A shallow protein surface poses an awkward chemical problem: a binder has to cover its oily side chains while leaving the neighbouring charges with either water or a partner. Here the surface belonged to a condensin complex subunit 1 C-terminal domain-containing protein from Percomorphaceae, and the binder was a helical miniprotein of 73 residues. Every structure and binding effect described below was a computational prediction, not a measurement.

The target sequence was: MNEKGAQNLNEELMVKHLHTLGVVSLHCPAEVGKRTVLLVESLLTVHSDKLAECPEELPALLSLSQFKENSLPCRVKAHAVITLGKLCLQHEELVQKYLPVFARELEVGTEVAVRNNLVVIMCDLCVRYTTIVDHYIPNISACLRDNEAVIREQTLIMLTNLLQVGIVL

The starting binder was: QSKKYSKAGIQILAKILQIASELLKALKASDDDDDDDDDEFKKRLKKLIKLLKEFLIKKFGKPGEKVIDRILN

Folding the sequences together gives this model.
């Protein structure tokens, strides 16, 4: 097995674990601790080189201002965003912490799959935490002018759904 | 009912309406569009604009009508 084959296997394992963690966090929210949140957060905020050197040594508390460029595959980062969003659905304090970061990444993020998942997660959070997320509706609506057609279409669908269920206002 | 809605709420809906309206105008100006996906997008965009207008009128009355007139005229 060459290096490319091993790297693809690691990517698939990471995505599978992130998916499983997201499902567990929704079904069994008490089973997901602060350390799990910090691990998922670290996939988006630190260079992958540090994770490879000291995976067990995680920051006790990260102050996020934005996602950071790293060498992790885009697919892993896109799944990490979904998992973090699912964690936010169960923990209101995480919503207040991460929502400004999500909104900034919608504005300045370079990866289409990550932006697409952010639109979905922010709208899902709006259904549950309407008064908090309402302030970020303009950030979501700006995605109607995204350079990528898939983002424009996703945003249009999600905003229409929010209006149909009366969540906005 | 409309008295409970903040000034920020009407401004948010107005901004969404403005963006959607400008995008629809830009798509209509592109007459060499043969893509069926663009036709579906235009249809959904028109639906969003319709819903926004209905919400503005129902929730805000005359102020909502003024917002619609300002943005669409």

Every residue numbered above 100 in what follows belongs to the target, and the rest belong to the binder. The binder's first helix lay along target I137, P138, S141, L144 and R145, and its second followed the target helix from R152 to Q164. Each variant was made from the best design so far, called the baseline, and compared with it.

The first variant combined I12L, I19V, L48F and F60W. On the first helix, I12 had touched target I137 and P138, and I19 had touched L144 and R145. On the second, L48 had rested on L156 and L159, while F60 had no regular partner. For this variant, predicted binding stayed about the same, and the baseline was kept. F48 additionally reached T160, but L12 lost P138 and V19 lost R145, so gains and losses may have cancelled.

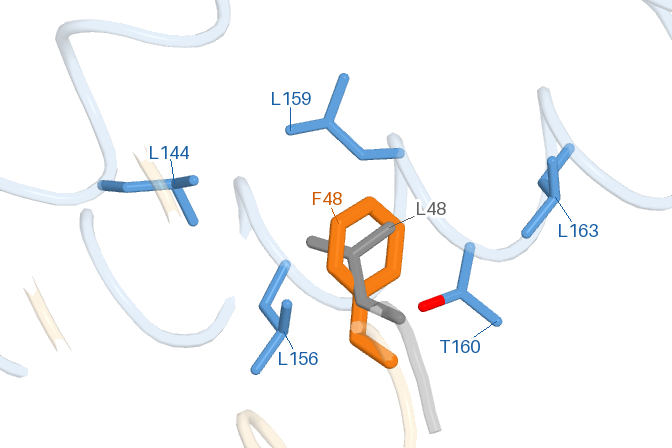
L48F beside target L144, L156, L159, T160 and L163, with the old side chain gray, the new one orange and target residues blue. Only one of the repeated predictions is pictured each time, with dashes for its possible hydrogen bonds; the description keeps to bonds found in a majority of the models.

Next came E22W and L51N. E22 had formed a salt bridge with target R145, and L51 had leaned on L163 and Q164. The prediction was for weaker binding than the baseline, and the model could not place the binder reliably. Losing a charge pair or putting a polar amide against leucine could each have been responsible.

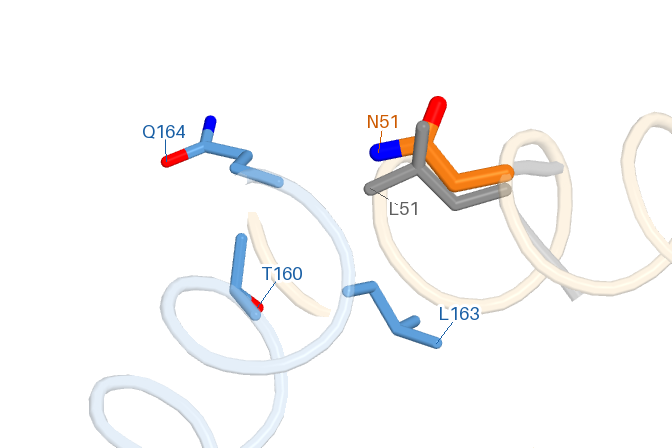
L51N beside target T160, L163 and Q164.

Another variant carried L13K, F41L, K47A and F60L. L13 had met target L169, F41 had covered R152, E153 and L156, and K47 had touched T160, with F60 again unengaged. With these changes, computed affinity fell sharply, and no dependable pose emerged. A new charge at a nonpolar contact and the loss of the ring at 41 were plausible causes, though neither was isolated.

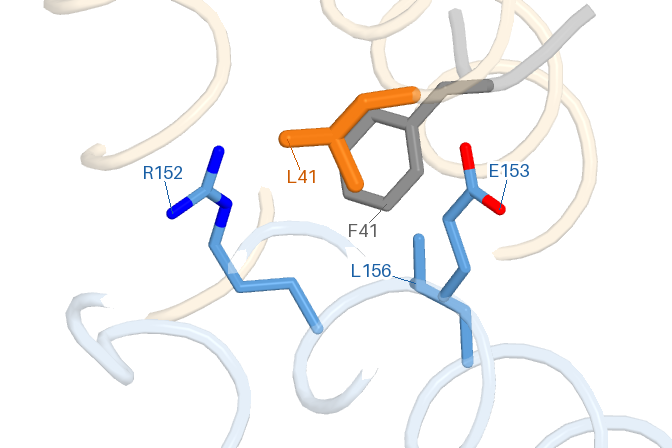
F41L beside target R152, E153 and L156.

K15F and R44Q replaced two positive residues. K15 had grazed target P138, while R44 had paired with E153 and lain against L156 and I157. For this variant, binding was predicted to deteriorate. F15 settled on P138, and Q44 kept only L156. The lost salt bridge may have contributed, but its effect could not be separated from that of the new ring.

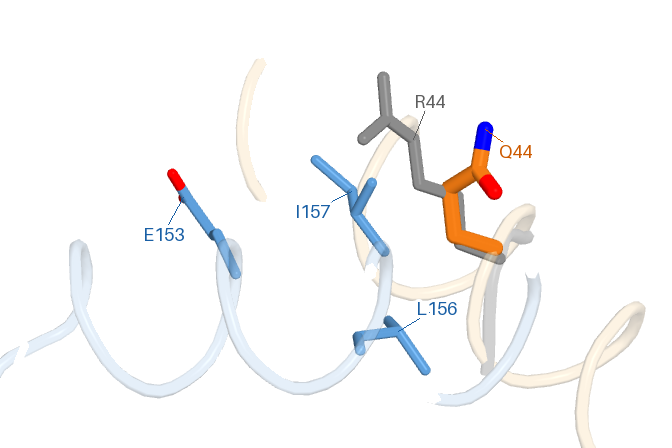
R44Q beside target E153, L156 and I157.

Q1N shortened the binder's first residue, which sat in a loop with no lasting hold on the target. Predicted binding was essentially level with the baseline. N1 found no partner either, as one might expect of a conservative change away from the interface.

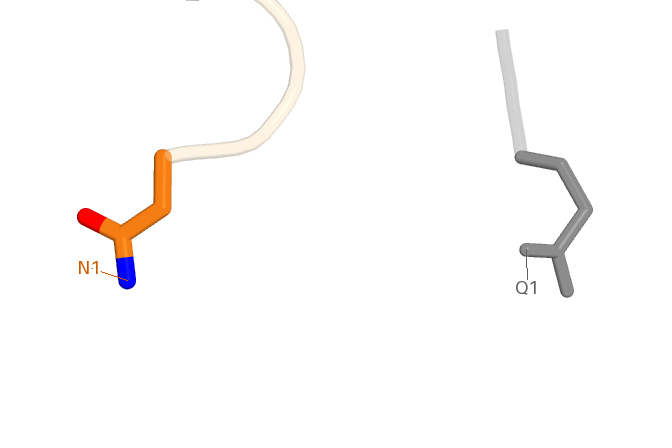
Q1N, with the old binder laid onto the new pose and no target residue near enough to draw.

K7Q, R44N, F55I and F60L followed. R44 had engaged target E153, L156 and I157, F55 had brushed L163 and G166, and neither K7 nor F60 had a consistent contact. Modelled affinity held roughly steady, so the starting design remained the baseline. N44 kept only L156, I55 rested on L163 and L169, and I12 gained V168, while L45 lost L156 and L48 lost L159. The salt bridge at 44 therefore seemed dispensable, at least in this combination.

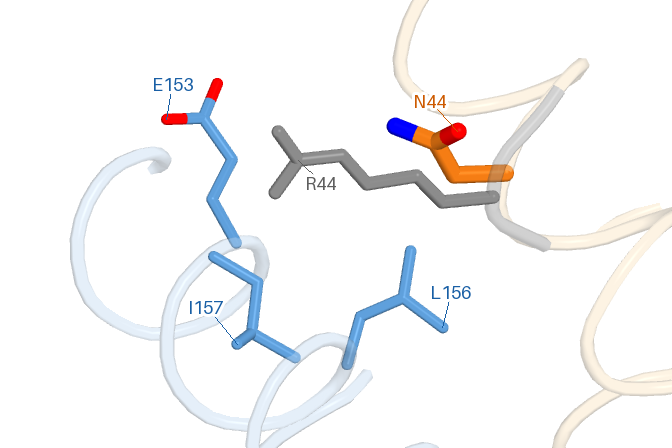
R44N beside target E153, L156 and I157.

L23A was paired with L56M. L23, on the first helix, had sat against target L144, whereas L56, on the second, had no stable contact. For this variant, predicted binding improved, and both changes entered the baseline. A23 touched R145, L13 gained V168 and K59 gained L169, although I12 left I137 and I19 left L144 and R145. Since M56 remained out of contact, the smaller residue at 23 may have let the first helix settle differently, but neither change was tested alone.

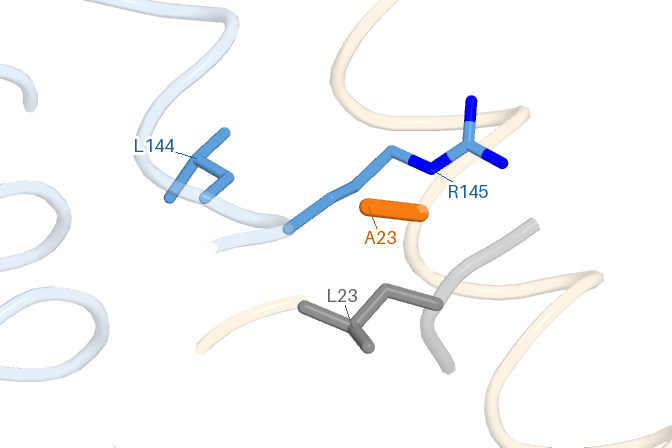
L23A beside target L144 and R145.

L45Q altered a second-helix leucine that had only skimmed target L144 and L156. The prediction was for far weaker binding than the baseline, with no trustworthy placement. Such light contacts did not explain so large a loss. The leucine may have supported the binder's own core, or occupied a space too oily for an amide.

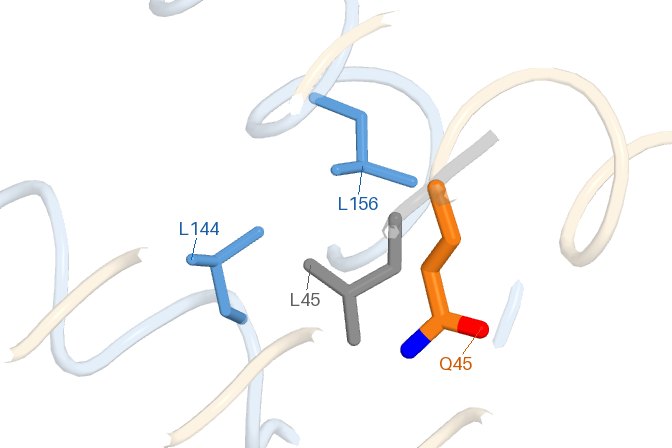
L45Q beside target L144 and L156.

L52A trimmed a leucine farther along that helix, where it had pressed against target L163. With this change, computed affinity fell steeply, and the pose became uncertain. Alanine was probably too short to fill the same space, suggesting that nonpolar bulk mattered here.

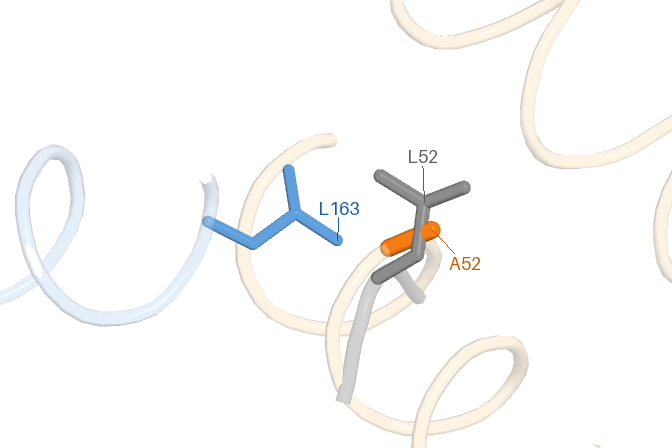
L52A beside target L163.

I19Y, R44L, L45Q and F55Y came together. In the baseline, I19 had touched target P138 and S141, R44 had touched L156, L45 had lightly met L144 and L156, and F55 had covered L163 and L169. For this variant, binding was predicted to deteriorate greatly, and no convincing complex formed. L45Q had done similar harm alone, so the result said little about the other changes.

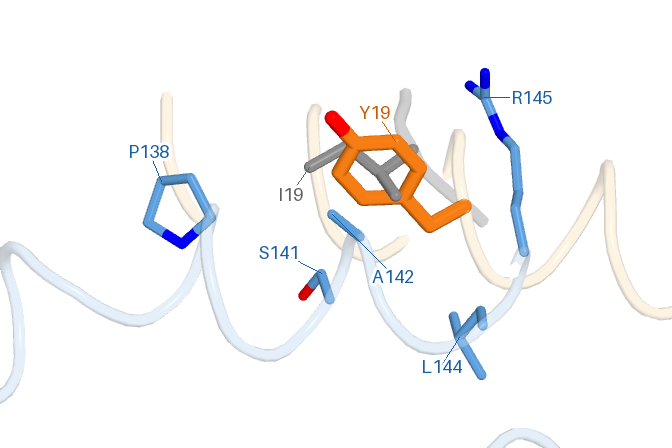
I19Y beside target P138, S141, A142, L144 and R145.

F41W enlarged the ring that had lain across target R152, E153 and L156. Predicted binding was much weaker than the baseline, and the model settled on no clear arrangement. A phenyl ring can rest on leucine and on the carbon stems of charged side chains, and the larger indole may not have fitted among them.

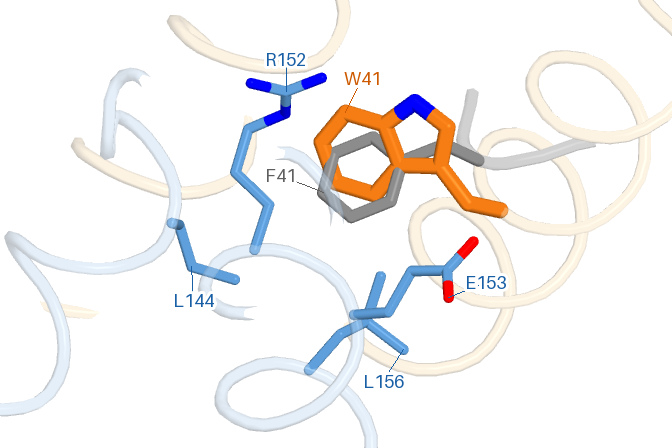
F41W beside target L144, R152, E153 and L156.

I12Y and F41N changed a position on each of the two helices. I12 had contacted target D134, and F41 had again spanned R152, E153 and L156. Modelled affinity dropped heavily, leaving no reliable pose to inspect. A small polar asparagine was probably a poor substitute for the ring, although crowding by Y12 could also have contributed.

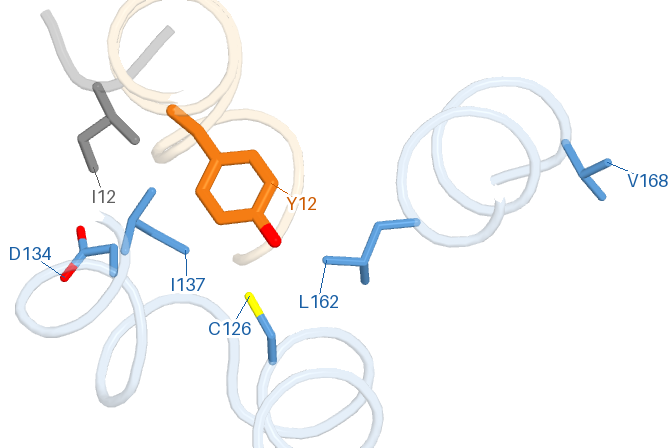
I12Y beside target C126, D134, I137, L162 and V168.

L48F was then tried alone, replacing a leucine that had touched target L156, L159 and L163. For this variant, predicted binding improved greatly, and it became the baseline. F48 kept those partners and added T160. Elsewhere F55 gained I167, while L13 lost V168 and R44 lost L156. The broader ring probably filled this leucine-lined patch more completely. The same change had brought no net gain in the first variant, where its companions or the different baseline may have masked it.

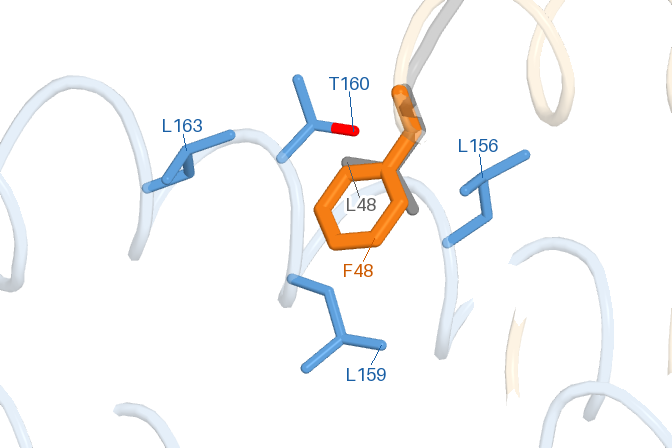
L48F beside target L156, L159, T160 and L163.

F55L replaced a ring that had rested on target L163, I167 and V168. The prediction was about level with the baseline, so F55 stayed. L55 held L163 and met L169 in place of the other two, suggesting that this position, beside a target loop, could accept more than one nonpolar shape.

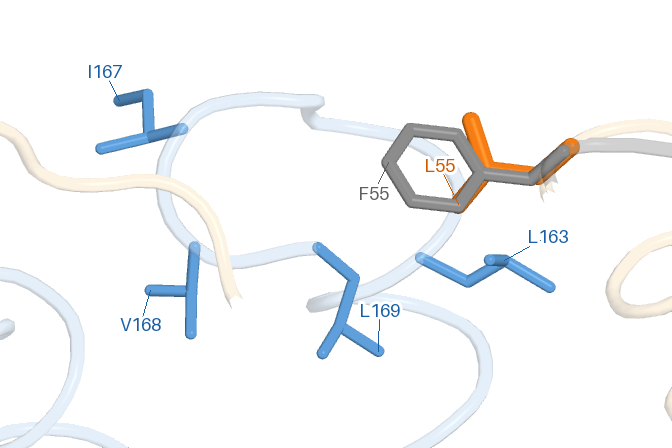
F55L beside target L163, I167, V168 and L169.

A8R, I16M, K59H and P63A were made together. A8 had only just reached target D134, I16 had lain on I137, and neither K59 nor the third-helix P63 had a persistent contact in this baseline. Computed affinity rose, and all four changes were carried forward. R8 formed a salt bridge with D134, hydrogen-bonded to the T131 backbone, and both hydrogen-bonded to and leaned on H135. H59 met L169, M16 grazed I137, S141 and L159, and A63 stayed unengaged. The pose also shifted: I12 exchanged H135 and P138 for I137 and V168, L13 regained V168, and L45 lost L156. Arginine's reach and positive charge plausibly suited this polar edge, but the gain belonged to the group.

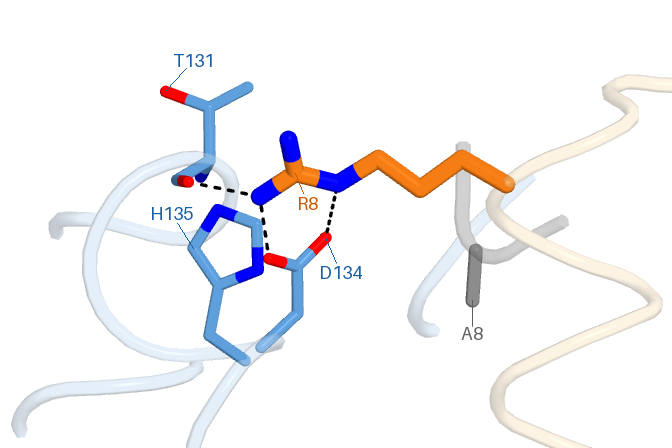
A8R beside target T131, D134 and H135, with the old binder laid onto the new pose.

Q11N was combined with L51M. Q11 had no regular partner, and L51 had been in faint contact with target L163. For this variant, predicted binding remained much the same, and neither change was kept. N11 stayed out of contact, while M51 lay against T160 and L163, so the added contact brought no evident benefit.

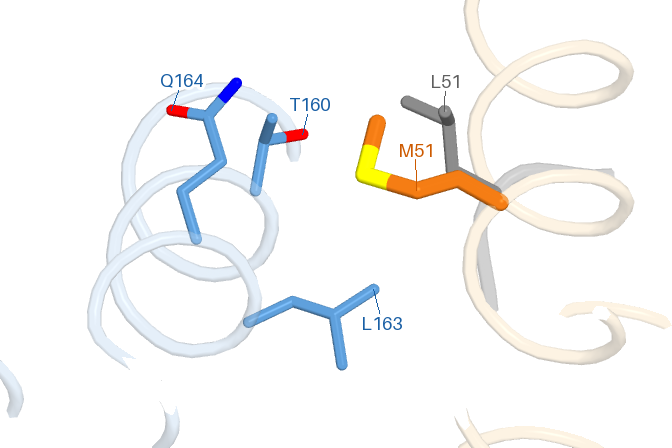
L51M beside target T160, L163 and Q164.

The best design overall carried A8R, I16M, L23A, L48F, L56M, K59H and P63A, and was predicted to bind far better than the start. Its sequence was: QSKKYSKRGIQILAKMLQIASEALKALKASDDDDDDDDDEFKKRLKKFIKLLKEFMIKHFGKAGEKVIDRILN

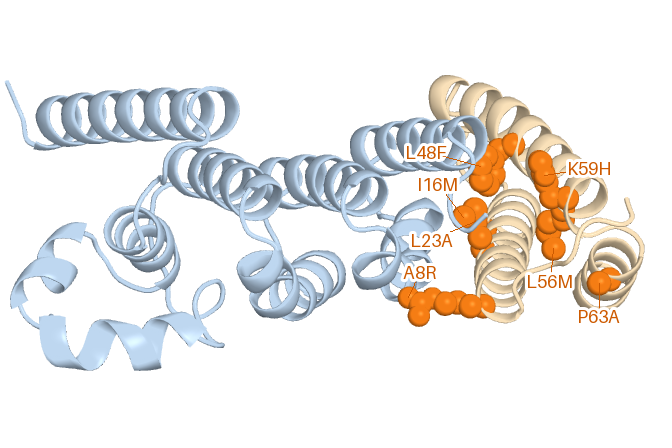
The whole final complex, with the target pale blue, the binder pale orange and side chains that differ from the start as orange spheres.

Taken together, the predictions favored a nonpolar stripe on the binder's second helix, facing target L156, L159, T160 and L163. The clearest evidence supported phenylalanine at 48 and 41 and leucine at 45 and 52. Position 55 accepted phenylalanine or leucine, and in the confidently modelled final complex F55 joined H59 and F60 around target L169. On the first helix, nonpolar I12, L13 and I19 covered target I137, V168, P138 and S141, with a small alanine at 23 favored as part of a pair of changes.

Around that core, the predictions favored complementary charges: binder R8 with target D134, D38 with R152, and R44 with E153. None of these was tested alone, and the last appeared replaceable. They argued against a polar amide at 45, a very short side chain at 52 and a larger ring at 41, and, less certainly because other changes came along, against smaller residues at 41, lysine at 13 and asparagine at 51.